A protein surface built from helices and loops poses two chemical problems at once: a binder has to cover its exposed nonpolar side chains, and it has to compensate the polar groups that lose water in the process. Here that surface belongs to a KTSC domain-containing protein from Enterobacterales, and the binder is a nanobody (VHH). All structures and changes in binding are computed, not measured in the laboratory.

Target sequence: MPMYANKSGKSGVQSYENTSDAITIHFKDGWKYVYDATNPGIATVLEMKKLAQAGIGLNSYISRVVKKNFSRRYR

Starting nanobody: QLQLVESGGGLVQAGGSLRLSCTASGSTYDMGWFRQGPGKEREFVAVILARGGRTYYVDSVKGRFTISRDNAKNTLYLQMNSLKSEDTAVYYCAAKRYNQLSFAYWGKGTRVTVSS

The two are predicted to dock like this:
């Protein structure tokens, strides 16, 4: 499971998990959020994967663009 | 209220081809195909974006399936070639409105059965 580099030092994202059409974000508070081709859709998921791999900007993108558009969450 | 109606499903032998159609009752933004096989969760198949017409496919169908749309007819297509038994599923058309990230509009599905 890839750890998020957290280059800003201030992100609440801990790690992430990729599948071909989804990304699951593990937050430091223990919540996991699944973003997939149904919600928010594959184009947004691909952008999130790029940001996750880059280690910067992911949490900001979620807060600003993706918002509540996830398929499910769990703890 | 946007309505989506799929057609073109049926029984086909492995290696065969089918073309699915989905007619929308009004304007759409991004459109896509999803499928649900027996005992499985619904999975993504293909999408065509309204902006620029870019397409994305699940890896298992790349090179075999082609998504396209005809804006004059408000119709989405899925050309399915080299069909395999694993492609057996109910195929759903899905659409977004402008300014929506999620696929909020769904058809009732069309059944595709691939026999070996």
């Amino acid at each position: 499971m890839p750890m998020y580099a957290n280059k800003s030092g201030k992100s609440g994202v801990q790690s992430y998990e990729n599948t071909s059409d989804a990304i699951t974000i593990h937050f430091k508070d223990g919540w996991k959020y699944v973003y997939d081709a149904t919600n928010p859709g594959i184009a947004t998921v691909l952008e999130m994967k790029k940001l996750a791999q880059a280690g910067i900007g992911l949490n900001s993108y979620i807060s600003r663009v993706v918002k509540k558009n996830f398929s499910r969450r769990y703890r | 209220q946007l309505q989506l109606v799929e057609s073109g499903g049926g029984l086909v032998q492995a290696g065969g081809s089918l073309r699915l159609s989905c007619t929308a009752s009004g304007s759409t933004y991004d459109m896509g195909w999803f499928r649900q096989g027996p005992g499985k969760e619904r999975e993504f198949v293909a999408v065509i974006l309204a902006r620029g017409g870019r397409t994305y496919y699940v890896d298992s169908v790349k090179g075999r399936f082609t998504i396209s749309r005809d804006n004059a007819k408000n119709t989405l297509y899925l050309q399915m070639n080299s069909l395999k038994s694993e492609d057996t599923a109910v195929y759903y058309c899905a659409a977004k409105r402008y300014n929506q990230l999620s696929f909020a509009y769904w058809g009732k599905g069309t059944r595709v059965t691939v026999s070996s």

Numbering is sequential along each chain and follows no antibody scheme. In the starting model, binder framework residues F34, F44, V47 and Y56 together cover target D21, A37, T38, I42 and L46. The binder's CDR3 loop places L101, S102 and F103 against target loop residues T38, N39, P40 and N69. Each variant is made from, and compared with, the working design, meaning the best design so far.

In terms of binding the target, L101N is predicted to make the nanobody inferior to the working design. The leucine rests against target P40 and N69, whereas the asparagine variant cannot be placed with confidence. A polar amide is probably a poor substitute for hydrocarbon beside the proline ring.

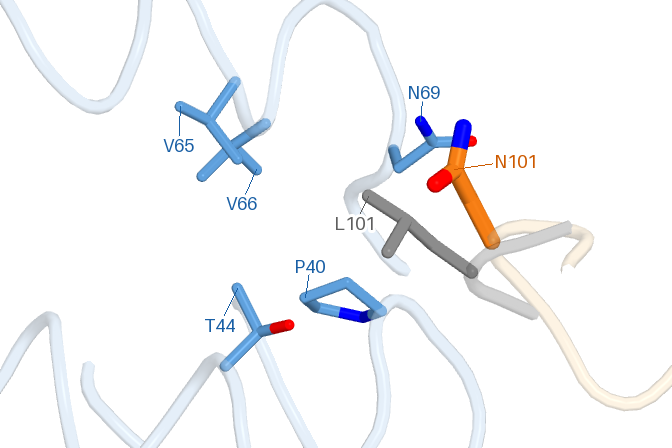
Binder mutation L101N near target P40, T44, V65, V66 and N69, with the old side chain gray, the new one orange and target residues blue. The close-ups each come from a single predicted structure, whose polar contacts are dashed; some don't hold up in repeat predictions, and the text doesn't count them.

Carrying Y56V and S102T, the nanobody is expected to bind more weakly than the working design. Binder Y56 lies on target I42 and L46, and S102 on target N39; no reliable complex emerges after the mutations. Valine may have too little reach, or threonine's extra methyl may crowd the loop.

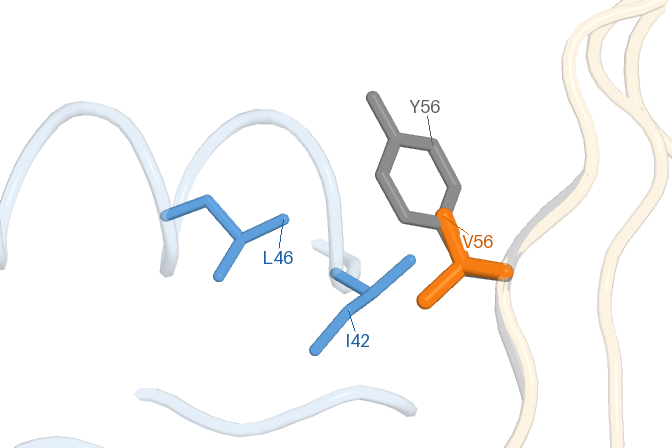
Y56V, overlaid on the earlier design's pose, with target I42 and L46.

Predicted binding deteriorates after S102Y. A small side chain against target N39 becomes a bulky aromatic one, and the binder's placement becomes uncertain, which suggests that space here is limited.

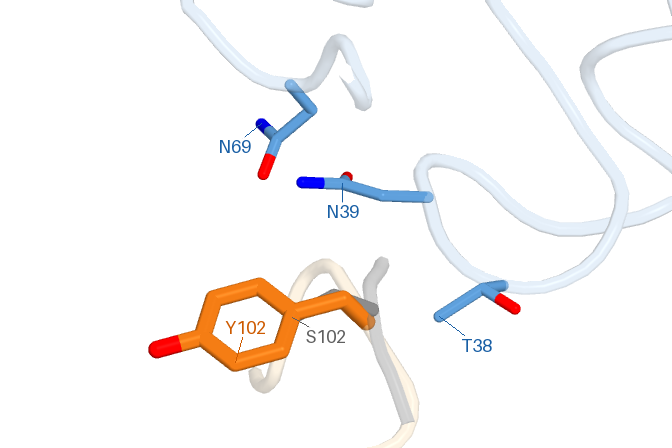
S102Y, overlaid on the earlier design's pose, with target T38, N39 and N69.

The net computed effect of L49F with L101S is poorer binding. Binder L49 only grazes target A43, while L101 lies against target P40 and N69. The variant has no dependable geometry. Losing the leucine at 101 is a plausible cause, given L101N, but the phenylalanine may also contribute.

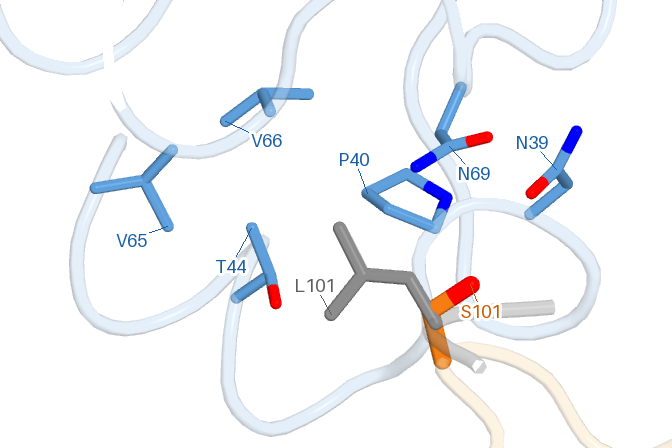
L101S with target N39, P40, T44, V65, V66 and N69.

For binding the target, F103T makes the nanobody inferior in the prediction. Binder F103 both leans on target T38 and shares a main-chain hydrogen bond with it. Threonine has the same backbone groups, yet no clear binding mode remains, so the ring may help hold this segment in place.

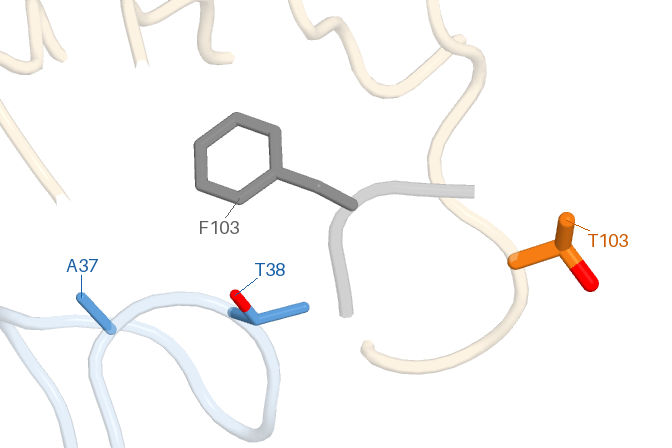
F103T, superimposed on the earlier design's pose, with target A37 and T38.

With S102G, the nanobody is predicted to be a stronger binder than the working design. Serine's contact with target N39 gives way to glancing contacts with T38, N39, P40 and N69, which alone do not explain the gain. Glycine may let the loop settle closer or adopt a more favorable backbone shape. S102G is carried forward.

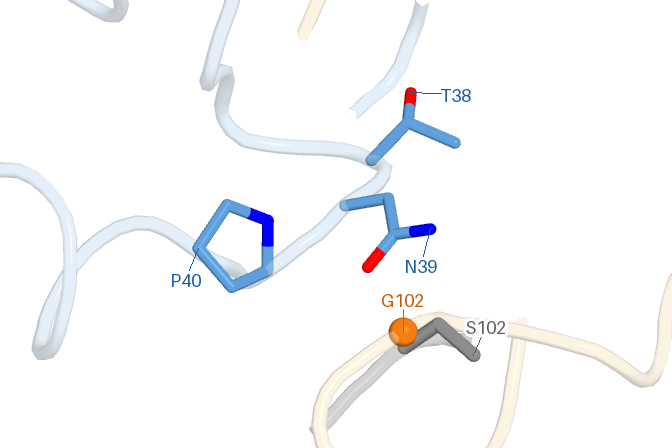
S102G with target T38, N39 and P40.

Modelled binding deteriorates sharply after L101Y and G102L. In the working design, L101 sits against target P40, V66 and N69, and G102 skims the target loop. Enlarging both residues leaves the complex poorly defined, possibly through crowding.

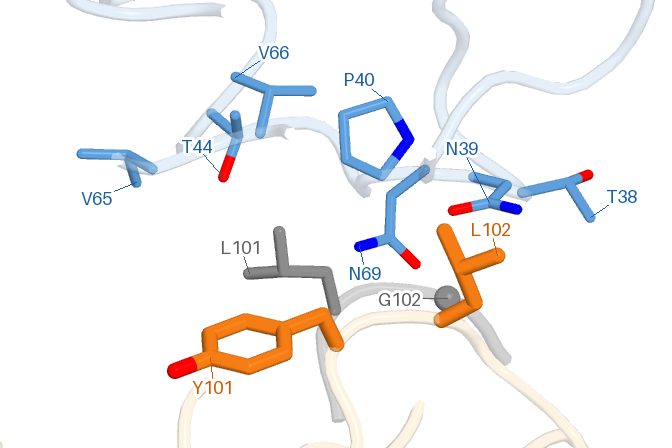
L101Y and G102L, overlaid on the earlier design's pose, with target T38, N39, P40, T44, V65, V66 and N69.

The overall prediction for K96E with Y98R is much poorer binding. Within CDR3, K96 donates a hydrogen bond to the backbone of target P40, while Y98 has no persistent target contact. The variant cannot be positioned reliably. Glutamate's inability to donate that bond is a likely factor, although the mutations are not tested separately.

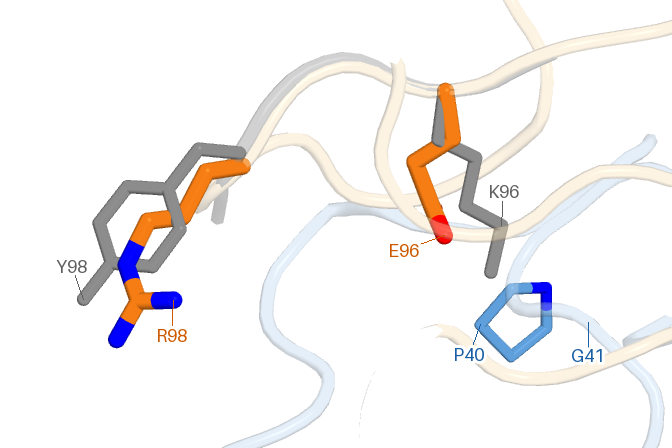
K96E and Y98R, superimposed on the earlier design's pose, with target P40 and G41.

In terms of computed binding, L101Q with G102Q makes the nanobody far inferior to the working design. Neither leucine's nonpolar contacts nor glycine's light approach to the target loop has a dependable replacement. The pair adds polarity at 101 and bulk at 102, and both may be costly.

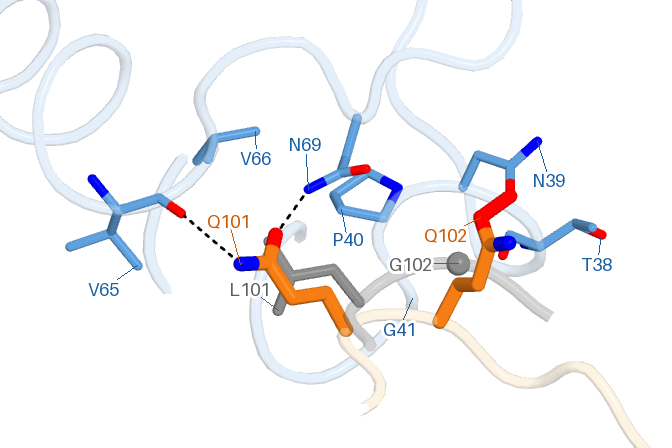
L101Q and G102Q with target T38, N39, P40, G41, V65, V66 and N69.

Carrying G102Y and F103V, the nanobody is expected to be a weaker binder. Y102 rests on target N39, and V103 keeps both the packing and the backbone hydrogen bond with target T38. Elsewhere, however, binder F34 loses its contact with T38, and K96 its bond to target P40. The mutations therefore seem to disturb the fit beyond their own positions.

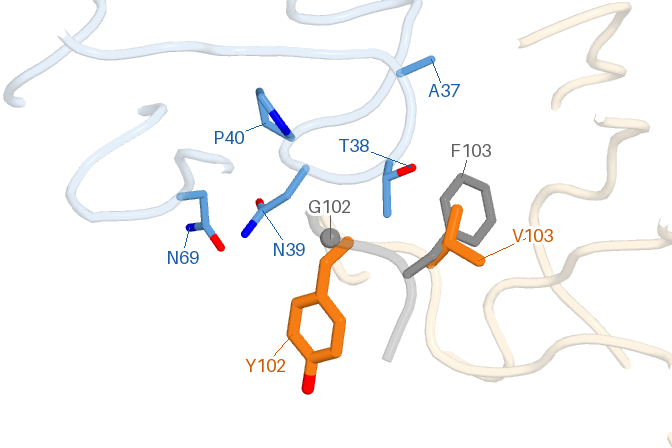
G102Y and F103V with target A37, T38, N39, P40 and N69.

Predicted binding falls steeply after G102D. Glycine brushes target T38, N39, P40 and N69, whereas the aspartate variant has no convincing placement. A carboxylate here would probably lose water without gaining a countercharge, and any side chain restricts the backbone more than glycine does.

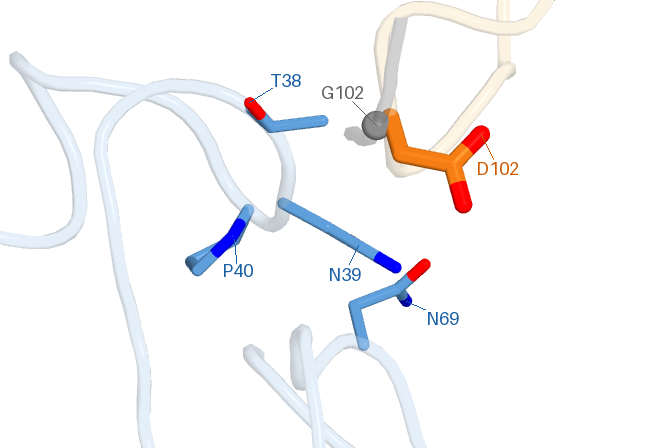
G102D, overlaid on the earlier design's pose, with target T38, N39, P40 and N69.

The net computed effect of Y56I with F103Y is improved binding. Binder I56 keeps the contacts with target I42 and L46 and adds A43, matching an aliphatic side chain to an aliphatic helix face. Y103 preserves the ring, the packing and the backbone bond to target T38. Either mutation could account for the gain, and both join S102G in the working design.

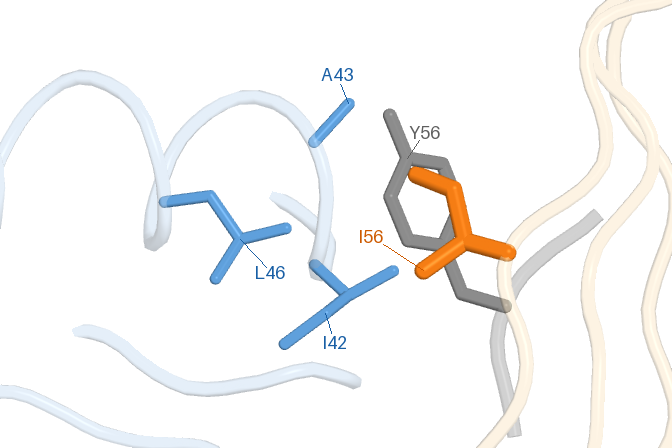
Y56I with target I42, A43 and L46.

For binding the target, R54L with Y103T is predicted to make the nanobody far inferior. Binder R54, in CDR2, only brushes target A43 and L46, whereas Y103 is seated on target T38. The variant's orientation is uncertain. Loss of the ring would agree with F103T, although a cost from R54L cannot be excluded.

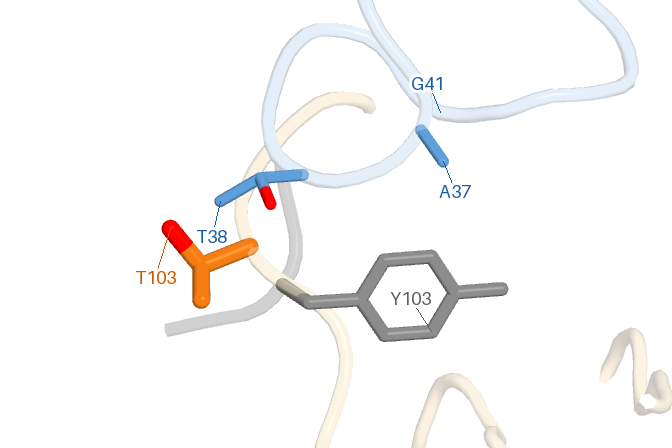
Y103T with target A37, T38 and G41.

With L49N and Y103V, the nanobody is expected to bind much more weakly. In the working design, L49 now lies against target A43, and Y103 against target T38. No trustworthy arrangement is found for the variant, perhaps because both sites give up nonpolar surface at once.

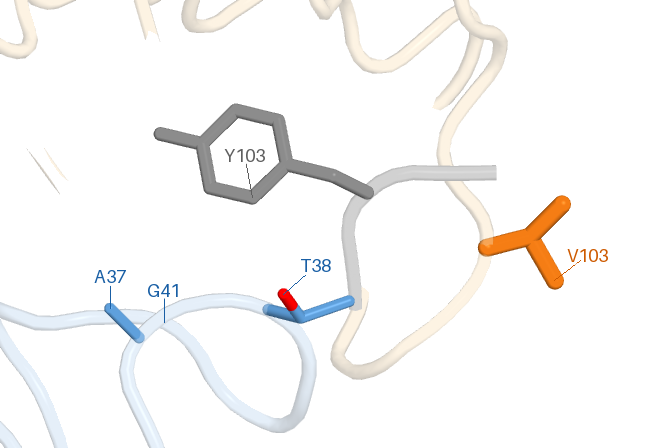
Y103V, superimposed on the earlier design's pose, with target A37, T38 and G41.

Modelled binding deteriorates after K96S and L101N. The short serine loses lysine's hydrogen bond to target P40 and finds no lasting partner. N101 stays against target N69 and gains a hydrogen bond to the backbone of V65, but gives up leucine's packing on P40 and V66. The new bond apparently does not repay these losses.

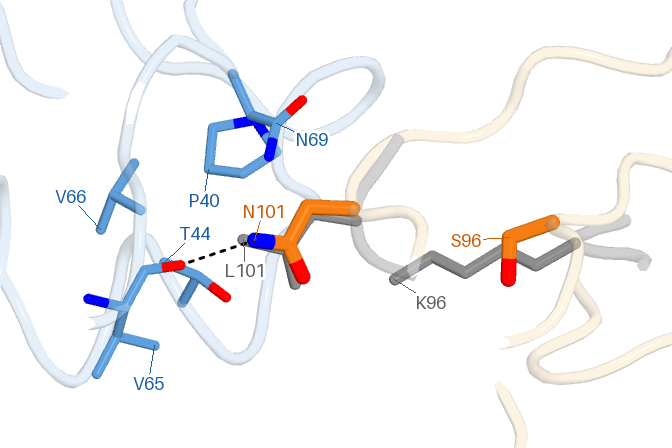
L101N and K96S with target P40, T44, V65, V66 and N69.

The overall prediction for I56Y with G102L is much poorer binding. In the working design, I56 covers target I42, A43 and L46, and G102 now shares a main-chain hydrogen bond with target P40. The variant yields no well-defined complex. Since earlier working designs accommodate Y56, leucine at 102 is the likelier cause, though it is not isolated.

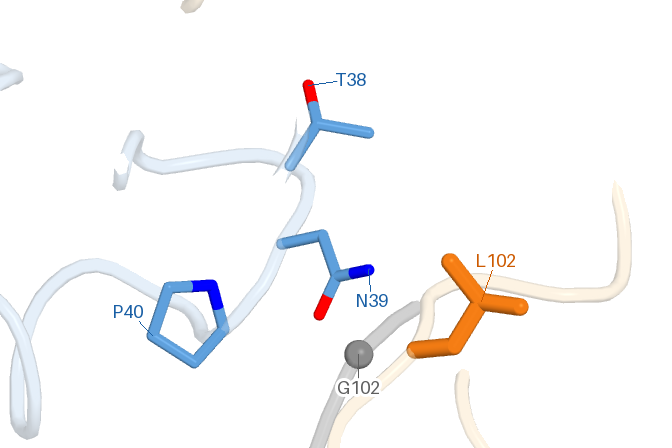
G102L with target T38, N39 and P40.

In terms of predicted binding, K96Q with A104H makes the nanobody superior to the working design. Glutamine keeps the hydrogen bond to the backbone of target P40, and a neutral donor may be cheaper to bury than lysine. H104 lightly touches target N39, where alanine has no stable contact, while binder L101 loses target V66. These contacts neither clearly explain the gain nor assign it to one mutation. Both are carried forward.

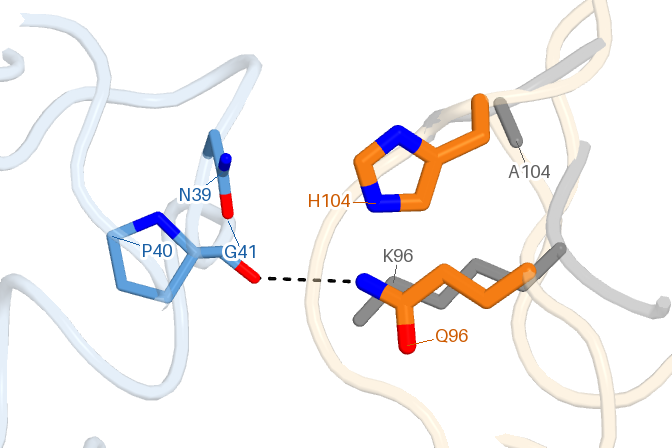
K96Q and A104H with target N39, P40 and G41.

This last variant is the best design overall. It carries Y56I, K96Q, S102G, F103Y and A104H, has a confidently modelled interface, and is predicted to bind far better than the starting nanobody.

Final nanobody: QLQLVESGGGLVQAGGSLRLSCTASGSTYDMGWFRQGPGKEREFVAVILARGGRTIYVDSVKGRFTISRDNAKNTLYLQMNSLKSEDTAVYYCAAQRYNQLGYHYWGKGTRVTVSS

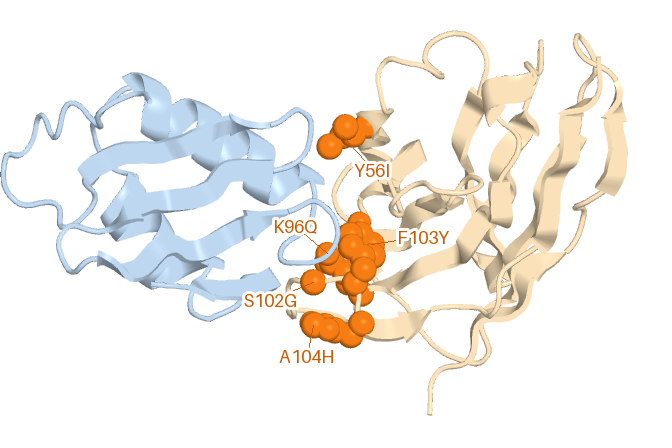
The whole final complex, with the target pale blue, the binder pale orange and the side chains that differ from the start as orange spheres.

The predictions favor a binder that covers the target's I42, A43 and L46 helix face with nonpolar side chains and hydrogen-bonds to the backbone of the preceding loop. Binder F44, V47, L49 and I56 supply the cover, which F34 and F44 extend to target A37. In CDR3, the favored residues are a long hydrogen-bond donor at 96, directed at the backbone of target P40; leucine at 101, against target P40 and N69; glycine at 102, whose main chain bonds to P40; and an aromatic residue at 103, which bonds to the backbone of target T38 and, in the final design, rests on T38 and G41.

The changes to avoid are polar replacements at 101, bulky or acidic side chains at 102, and small branched residues at 103, each supported by a single mutation as well as by pairs. Acidic or short residues at 96 also appear unfavorable, but this, like the preference for I56, Q96, Y103 and H104, rests only on paired mutations.